# Substitutions in a nanobody designed against a VOC domain-containing protein

Target, a VOC domain-containing protein from Geodermatophilaceae (possibly a single domain of it): MSMLFVKLPVRDLPAARAFYQALGFRVEENSSDDGEAAVVLGDEQVLSLQTRERFAALLPGEPGDPSSAPTAVHALTAGGRAEVDDLVSRAIAAGGRPGAPAREEEASYSRSFADPDGNVWEVVWIDHVHVVN

Starting nanobody (VHH): DVQLVESGGGLVQAGGSLGLSCAASGTISSDNVMGWYRQAPGKQREMVATSTSGGKTYYADSAKGRFTISRDNAKNTVYLQMNSLKPEDTAVYYCNYIPRKKYGPGPAYWGQGTQVTVSS

Predicted structure:
């Protein structure tokens, strides 16, 4: 089994939970506590939202501040342009910030946002991809 | 498909109260989030309060202590009790429904909105 866990620091865990729930993600309550919320991204992909104190325990030093110096952009695929726009607009309504301007290319459409803590997301629709069952 | 019917908006004096309700019908998942968002003229839509079907709630800072979200899962209905209203609360209030998918983000369904106007 190959699972991916992405751990991100958040300043206000209840607010961060509400943000990702407003995007429609499920929070796995059995894998969550006062220091961590497990947001289910996919069958084998989990976003672990962690308080800064919990996150710091994984580091030799202090956690960085994604709002001033992001080091990663996390990407999600969507089923079409309307879904890209819908997800980004909901993120902003839930307390996120708009990211880079929309990018429209021949066979793709993408937009981005930052969550309230500055963690950057991109939402991408790719026209040519057909996933085999 | 899901349809949302909002009610309860209107004109009220500052310091007053209003109760909003929103009934969801159609194919309703047992695992969902319902909530209230608002959009004032010239501003972006913003979250006010949300409630999961499991009973967890969230309030934006502007709503804490004044607004109470509740829901009746048997009727697939969410309520927003708004107390101590301020002119800054003037907006169109939208109900939303989000089925939580097993994986990935879920689609959002929105009501048509109900106007709340708070006069000073």
């Amino acid at each position: 089994m190959s699972m991916l866990f992405v751990k991100l620091p958040v300043r206000d865990l209840p607010a961060a939970r509400a943000f990702y729930q407003a995007l429609g993600f499920r929070v796995e309550e059995n894998s969550s506590d006062d220091g961590e919320a497990a947001v289910v991204l996919g069958d084998e992909q989990v976003l672990s939202l962690q308080t800064r104190e919990r996150f710091a325990a994984l580091l030799p030093g202090e956690p960085g501040d994604p709002s001033s110096a992001p080091t990663a952009v996390h990407a999600l695929t969507a089923g079409g342009r309307a879904e890209v726009d819908d997800l980004v607009s909901r993120a902003i309504a839930a307390g996120g910030r708009p990211g880079a301007p929309a990018r429209e290319e021949e066979a793709s459409y993408s937009r981005s946002f930052a969550d309230p803590d500055g963690n950057v997301w991109e939402v991408v629709w790719i026209d040519h991809v057909h996933v085999v069952n | 498909d899901v349809q949302l019917v909002e009610s309860g908006g209107g004109l009220v004096q500052a310091g007053g109260s209003l109760g909003l309700s929103c009934a969801a019908s159609g194919t309703i998942s047992s695992d969902n989030v319902m909530g209230w968002y608002r959009q004032a003229p010239g501003k972006q839509r913003e979250m006010v309060a949300t409630s999961t079907s499991g009973g967890k709630t969230y309030y934006a800072d502007s709503a804490k202590g004044r607004f109470t979200i509740s829901r009746d899962n048997a009727k697939n209905t969410v309520y927003l009790q708004m107390n101590s209203l301020k002119p800054e609360d003037t907006a169109v209030y939208y109900c939303n429904y989000i089925p939580r998918k097993k994986y990935g983000p879920g689609p959002a369904y929105w009501g048509q909105g109900t106007q709340v106007t708070v006069s000073s």

The site on the target spanned a helix running through Ala18 and Ala22, the loop after it (Gly24 to Glu29), a strand ending near Asp43, and a second helix bearing Leu87, Arg90 and Ala93. The binder met it with CDR3, CDR2 and part of its framework. Numbering is sequential along each chain and follows no antibody scheme.

All structures and outcomes were computed by comparing modelled complexes, and none was measured.

## 1. p.Arg100Gln

Binder Arg100, in CDR3, only grazed target Gln21 and Gly24 to Val27. With p.Arg100Gln in place, predicted binding was stronger than for the starting design, and this mutant became the best design so far.

Gln100 lay against target Gly24 and Arg26 and hydrogen-bonded to the Phe25 backbone, while its own backbone bonded to Arg26. Binder Asp31 and Lys101 also gained contacts with that arginine. A neutral amide probably suited the loop because it could bond to exposed backbone without placing a second positive charge beside target Arg26.

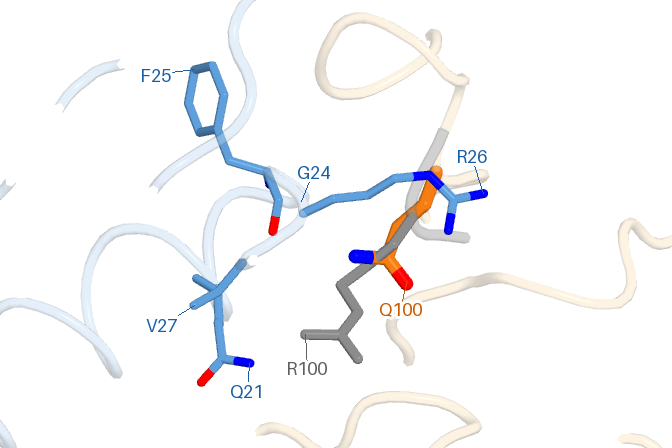
The p.Arg100Gln substitution beside target Gln21 and Gly24 to Val27, with the old side chain gray, the new one orange and target residues blue. Each close-up shows one of several predicted models, with close polar atoms joined by dashes; the text follows the consensus of the predictions, so the two can differ.

## 2. p.Val33Leu

Binder Val33, in CDR1, made faint contact with target Gln21, Ala22 and Gly24. Where p.Val33Leu was made, predicted affinity fell far below that of the best design so far, and valine was kept.

The mutant could not be placed reliably on the target. Leucine reaches farther than valine and may have been too long for the space at the end of the helix.

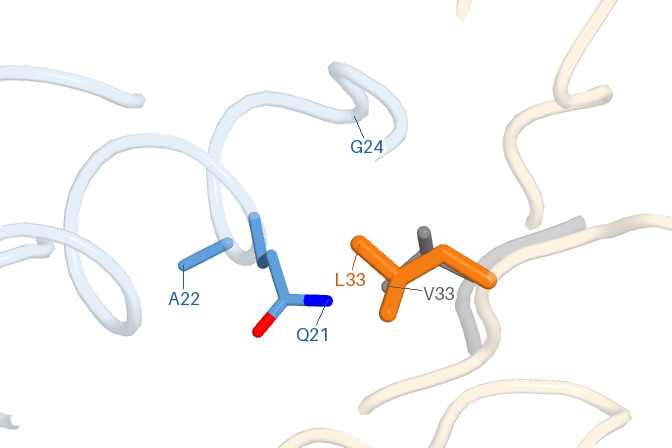
The p.Val33Leu substitution with target Gln21, Ala22 and Gly24.

## 3. p.Val33Met

The same binder valine, at the edge of target Gln21, Ala22 and Gly24, was exchanged for a flexible, unbranched side chain. With p.Val33Met, modelled binding came out much weaker than for the best design so far, and the substitution was dropped.

Again no dependable complex emerged. Both longer residues had fared badly, suggesting that valine's compact, beta-branched shape mattered more than added hydrophobic surface.

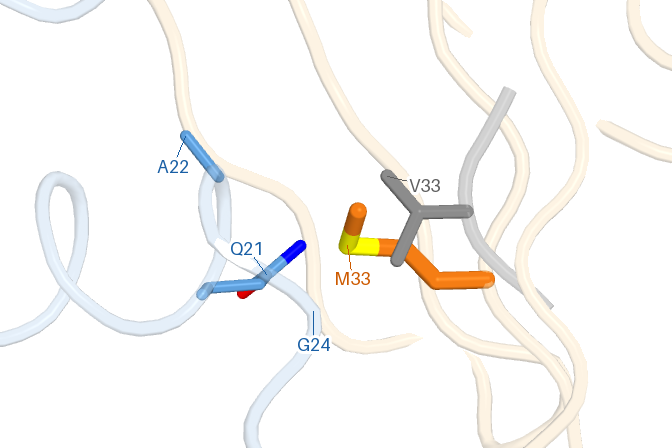
The p.Val33Met substitution with target Gln21, Ala22 and Gly24.

## 4. p.Asn96Tyr

Binder Asn96, in CDR3, brushed target Arg90. The predicted effect of p.Asn96Tyr on affinity was detrimental relative to the best design so far, so asparagine stayed.

Tyr96 only skimmed target Ala22. Binder Tyr37 gained a hydrogen bond to the target Arg90 backbone, but binder Met47 and Tyr58 lost contact with target Ala22, as did binder Pro107 with target Glu83. The ring seemed to disturb its neighbours while contributing little itself.

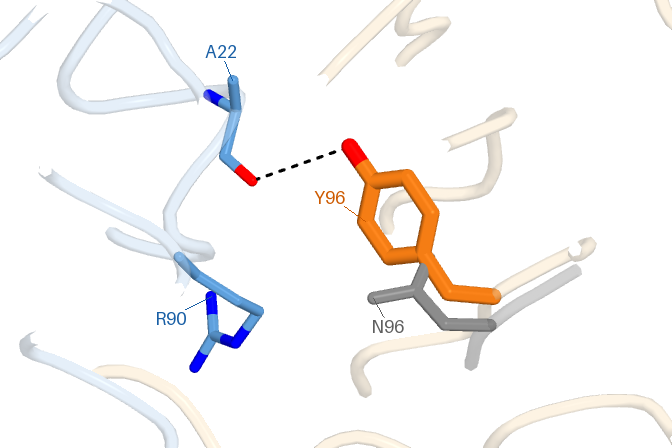
The p.Asn96Tyr substitution with target Ala22 and Arg90.

## 5. p.Gln100Asp

Binder Gln100 rested on target Gly24 and Arg26 and hydrogen-bonded to Phe25 and Arg26. The p.Gln100Asp mutant was predicted to bind far less tightly than the best design so far and was set aside.

Its position on the target was too uncertain to assign contacts. A negative charge might seem a good match for target Arg26, but aspartate is shorter than glutamine and its side chain cannot donate a hydrogen bond to a backbone carbonyl, which may explain the loss.

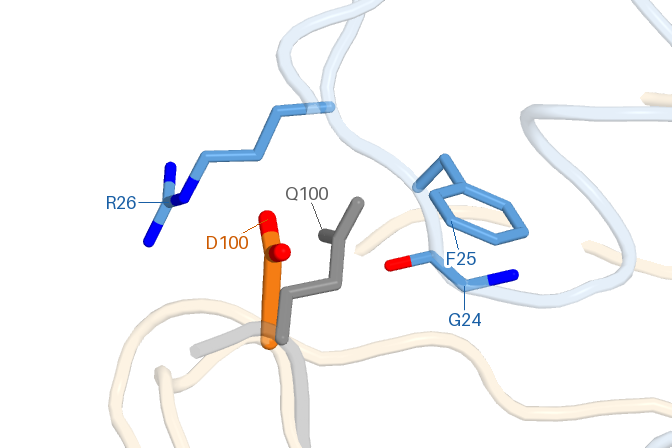
The p.Gln100Asp substitution, laid onto the earlier design's pose, with target Gly24, Phe25 and Arg26.

## 6. p.Lys102Arg

Binder Lys102, in CDR3, formed a salt bridge with target Asp43. Relative to the best design so far, p.Lys102Arg was predicted to favor complex formation, and it was carried forward.

Arg102 gave up that bridge and only lightly met target Arg26 and Val40. Binder Lys56 gained contact with target Arg17, and binder Tyr58 with target Pro14 and Ala15. Meanwhile binder Asp31 lost target Arg26, and binder Tyr37 lost target Arg90. These mixed changes did not clearly explain the gain.

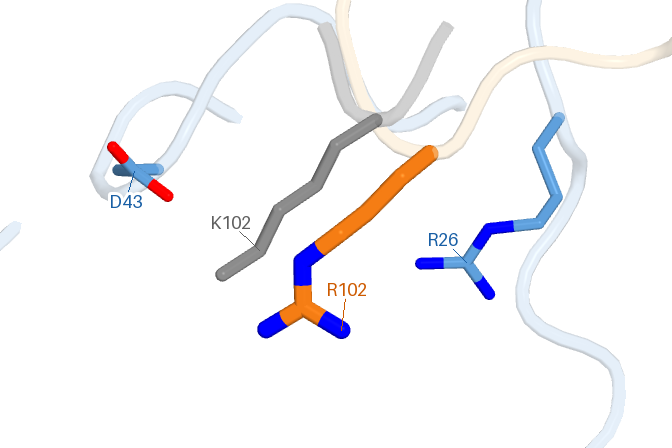
The p.Lys102Arg substitution with target Arg26 and Asp43.

## 7. p.Gly106Gln

Binder Gly106, in CDR3, used its backbone to hydrogen-bond to the backbone of target Leu23 and Gly24, and to Arg90. With p.Gly106Gln in place, predicted binding was about the same as for the best design so far, which remained unchanged.

Gln106 kept only a glancing contact with target Gly24, and the binder sat differently. Its Tyr37 and Met47 let go of target Ala93 and Ala94. Instead, binder Tyr37 bonded to the target Ala18 backbone, and binder Gln44 reached target Gly96 and Arg97. The new contacts apparently offset those lost.

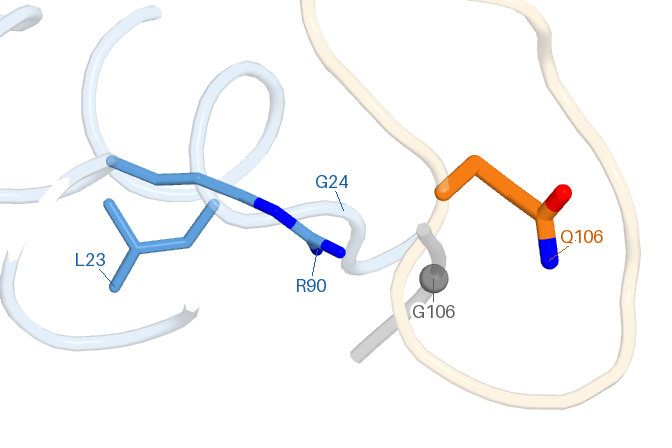
The p.Gly106Gln substitution with target Leu23, Gly24 and Arg90.

## 8. p.Thr50Lys

Binder Thr50, in CDR2, sat just within reach of target Ala18. Where p.Thr50Lys was made, predicted affinity dropped steeply from that of the best design so far, and threonine was retained.

Modelling gave no trustworthy complex. A long, charged side chain was probably hard to accommodate against this alanine-rich helix face.

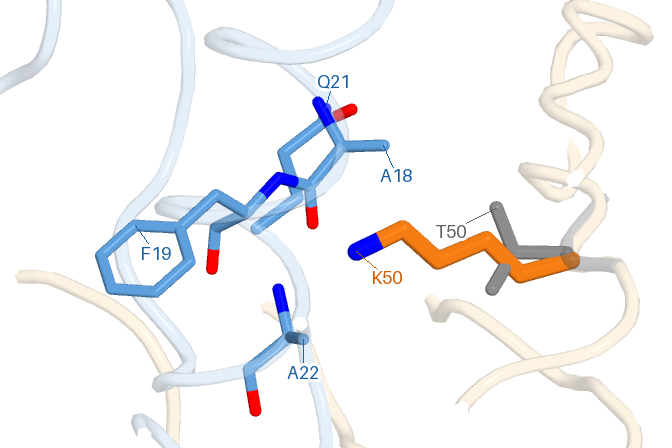
The p.Thr50Lys substitution, laid onto the earlier design's pose, with target Ala18, Phe19, Gln21 and Ala22.

## 9. p.Gly106Leu/p.Ala108Leu

In CDR3, binder Gly106 hydrogen-bonded to target Leu23, Gly24 and Arg90, and binder Ala108 leaned on that same arginine. With p.Gly106Leu/p.Ala108Leu, modelled binding came out far weaker than for the best design so far, and neither substitution was kept.

Leu106 contacted target Gly24 and still bonded to Arg90, but lost the backbone pairing. Leu108 contacted target Ala22 and Arg90. The binder moved as in mutant 7, giving up framework contacts with target Ala93 and Ala94. The added bulk likely displaced it, though neither leucine was tested alone.

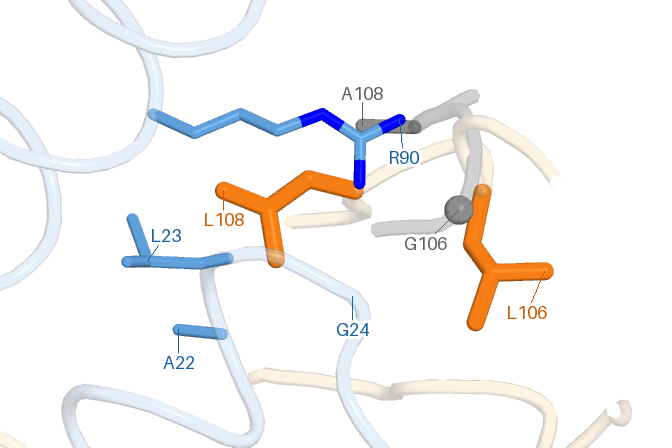
The p.Gly106Leu/p.Ala108Leu substitutions with target Ala22, Leu23, Gly24 and Arg90.

## 10. p.Asp31Trp/p.Ile98Leu

Binder Asp31, in CDR1, made marginal contact with target Arg26, while binder Ile98, in CDR3, sat against target Ala22. The predicted effect of p.Asp31Trp/p.Ile98Leu was severely detrimental compared with the best design so far, and the pair was discarded.

No reliable arrangement was found. Replacing an acid near target Arg26 with a large ring, or altering the branching over Ala22, could each have been responsible.

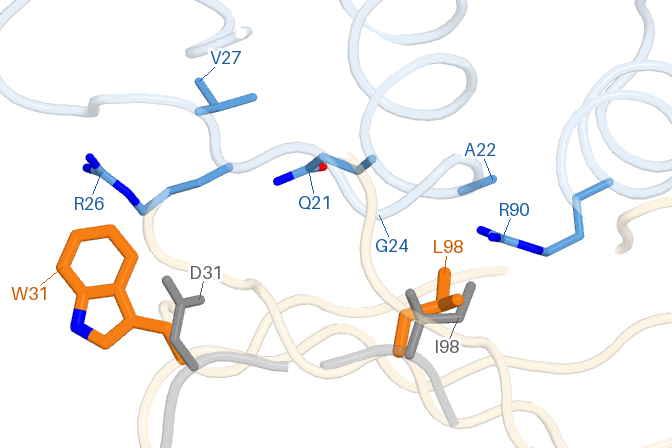
The p.Asp31Trp/p.Ile98Leu substitutions with target Gln21, Ala22, Gly24, Arg26, Val27 and Arg90.

## 11. p.Lys56Arg/p.Pro99Glu

Binder Lys56, in CDR2, lay against the like-charged target Arg17, and binder Pro99, in CDR3, grazed target Gly24. The p.Lys56Arg/p.Pro99Glu mutant was predicted to bind more tightly than the best design so far, and both substitutions were carried forward.

Arg56 stayed beside target Arg17 but added a salt bridge with target Glu29, while Glu99 still only grazed target Gly24. Binder Arg102 gained a backbone hydrogen bond to target Arg26, and binder Pro105 met target Gly24. Arginine's longer reach and a change in CDR3 flexibility were both plausible causes, and the pair did not separate them.

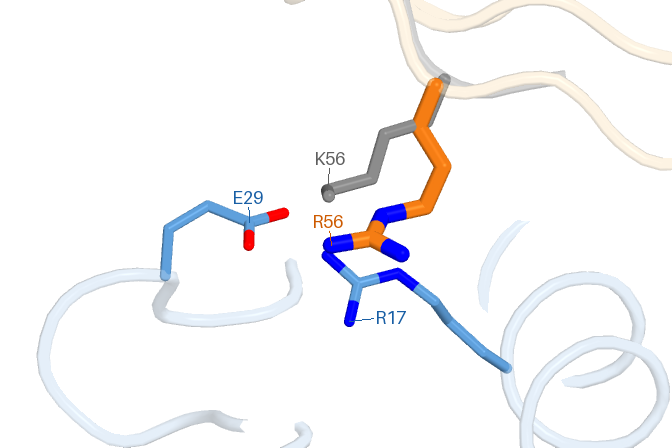
The p.Lys56Arg substitution with target Arg17 and Glu29.

## 12. p.Tyr103Arg

Binder Tyr103, in CDR3, covered target Val40, Gly42 and Asp43. Relative to the best design so far, p.Tyr103Arg was predicted to favor complex formation, and it was adopted.

Arg103 formed a salt bridge with target Asp43, the likely source of the gain, since that acid had lost its lysine partner in mutant 6. Binder Asp31 also bridged to target Arg26, and binder Gln100 hydrogen-bonded to target Gln21. The contacts that binder Arg102 and Pro105 had gained in mutant 11 disappeared.

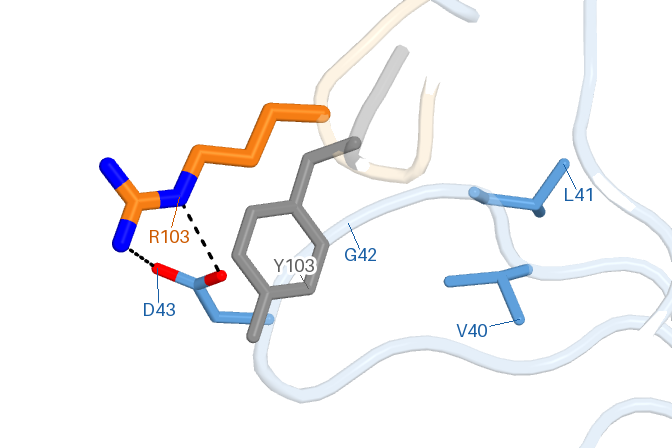
The p.Tyr103Arg substitution with target Val40, Leu41, Gly42 and Asp43.

## 13. p.Glu99Asp/p.Pro105Leu

In CDR3, binder Glu99 skimmed target Gly24, and binder Pro105 nestled against target Phe25 and Leu87. With p.Glu99Asp/p.Pro105Leu in place, predicted binding was weaker than for the best design so far, and neither substitution was retained.

Asp99 had no consistent partner. Leu105 reached target Gly24 and Arg90 as well as Phe25 and Leu87, but the binder slid away from target Ala93 and Ala94 as in mutant 7. Losing proline's rigid ring may have reshaped the loop, although this mutant could not apportion the effect.

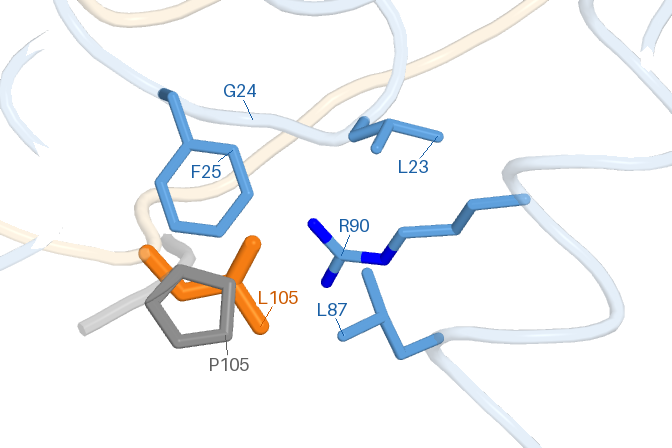
The p.Pro105Leu substitution with target Leu23, Gly24, Phe25, Leu87 and Arg90.

## 14. p.Thr50Asp

Binder Thr50, in light contact with target Ala18, was this time replaced by a short acid. Where p.Thr50Asp was made, predicted affinity fell far below that of the best design so far, and threonine again stayed.

Asp50 made no lasting target contact. Binder Gln100 lost its contacts with the target Gln21 side chain, and binder Lys101 lost its backbone pairing with target Arg26. Both charges had now fared badly here, possibly because each was costly to bury without a partner.

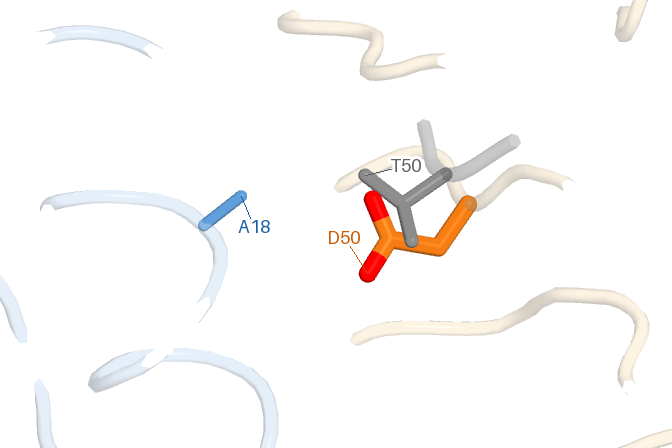
The p.Thr50Asp substitution with target Ala18.

## 15. p.Glu99Asp

Binder Glu99, which scarcely reached target Gly24, was shortened on its own. With p.Glu99Asp, modelled binding came out weaker than for the best design so far, and glutamate was kept.

Asp99 touched target Gly24 just as faintly. Binder Ile98 and Pro105 gained contact with that glycine, but the salt bridge from binder Asp31 to target Arg26 and the bond from binder Gln100 to the target Gln21 side chain were lost. Position 99 probably acted indirectly, through loop shape. The binder did not slide, which pointed to Leu105 as the cause of the movement in mutant 13.

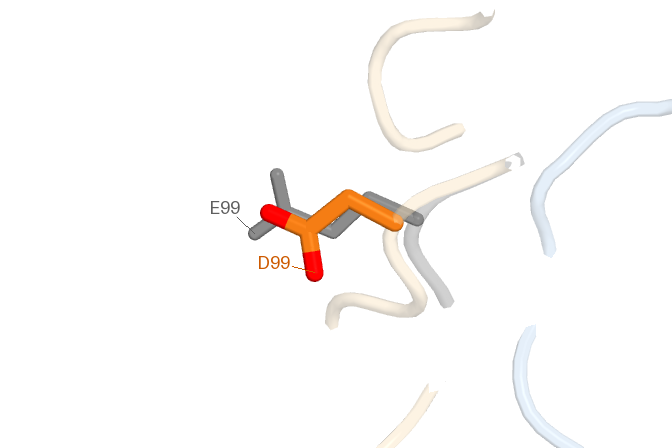
The p.Glu99Asp substitution, with no target residue close enough to be drawn.

## 16. p.Gly106Gln

The substitution from mutant 7 was repeated in a binder that now also carried Arg56, Glu99 and Arg103. Here its Gly106 made backbone hydrogen bonds to target Gly24 and Arg90. The predicted effect of p.Gly106Gln was strongly detrimental relative to the best design so far, so glycine remained.

Gln106 kept both bonds, yet the binder again traded target Ala93 and Ala94 for Ala18, Gly96 and Arg97. That exchange had been neutral earlier. It may have cost more because the intervening substitutions had improved the original arrangement.

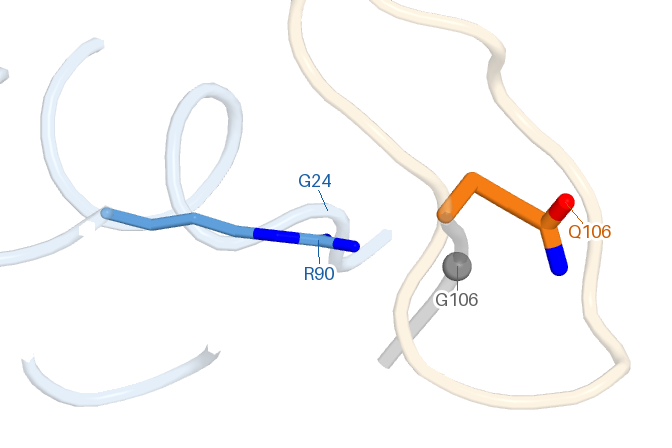
The p.Gly106Gln substitution with target Gly24 and Arg90.

## 17. p.Gly104Ser

Binder Gly104, in CDR3, paired backbone to backbone with target Leu41. The p.Gly104Ser mutant was predicted to bind less tightly than the best design so far and was not kept.

Ser104 lost that bond and merely brushed target Gly24. The binder shifted, with its Tyr37 and Met47 leaving target Ala93 and its Tyr37 moving to target Ala18 and Ala94. The pairing probably needed a backbone conformation or close approach that glycine allowed more easily.

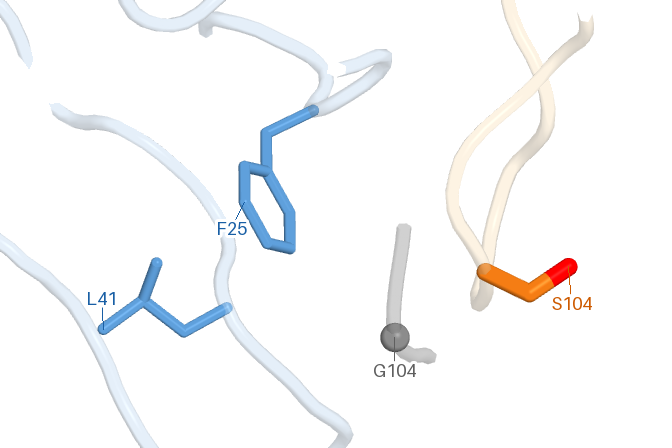
The p.Gly104Ser substitution with target Phe25 and Leu41.

## The final design

The best design overall was mutant 12, carrying p.Lys56Arg/p.Pro99Glu/p.Arg100Gln/p.Lys102Arg/p.Tyr103Arg. Its interface was modelled with confidence, and its predicted binding was far stronger than that of the starting design.

Final sequence: DVQLVESGGGLVQAGGSLGLSCAASGTISSDNVMGWYRQAPGKQREMVATSTSGGRTYYADSAKGRFTISRDNAKNTVYLQMNSLKPEDTAVYYCNYIEQKRRGPGPAYWGQGTQVTVSS

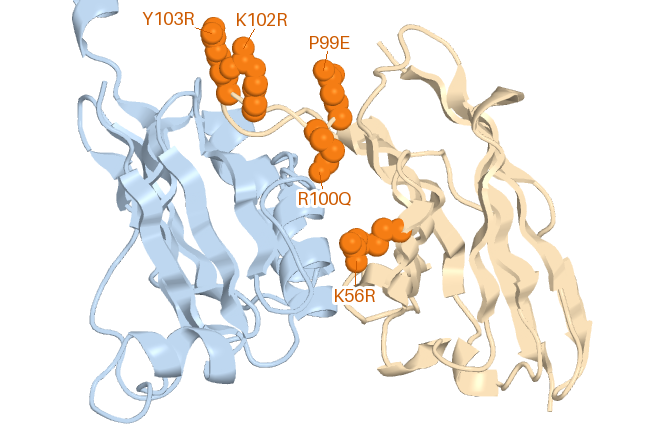
The whole final complex, with the target pale blue, the binder pale orange and the side chains that differ from the start as orange spheres.

## What the target wanted from a binder

The predictions favored a CDR3 that hydrogen-bonded along exposed target backbone. Binder Gln100 bonded to target Gln21, Lys101 to Gly24 and Arg26, Arg102 to Gly42, Gly104 to Leu41, and Gly106 to Gly24 and Arg90. A neutral amide at binder position 100 outperformed both charges tried, arginine beat lysine at 102, and glutamate beat aspartate at 99.

Charges were favored where they had partners: binder Arg103 with target Asp43, binder Asp31 with target Arg26, and binder Arg56 with target Glu29, though Arg56 was never tested alone. Nonpolar contact came from binder Pro105 on target Phe25 and Leu87, binder Ile98 on target Ala22, binder Tyr58 on the first helix, and framework Tyr37 and Met47 around target Ala93.

On the binder, the predictions argued against longer side chains at 33, either charge at 50 and a bulky ring at 96. They also favored leaving Gly104, Pro105 and Gly106 intact, since every mutant that altered them moved the binder and none improved predicted binding.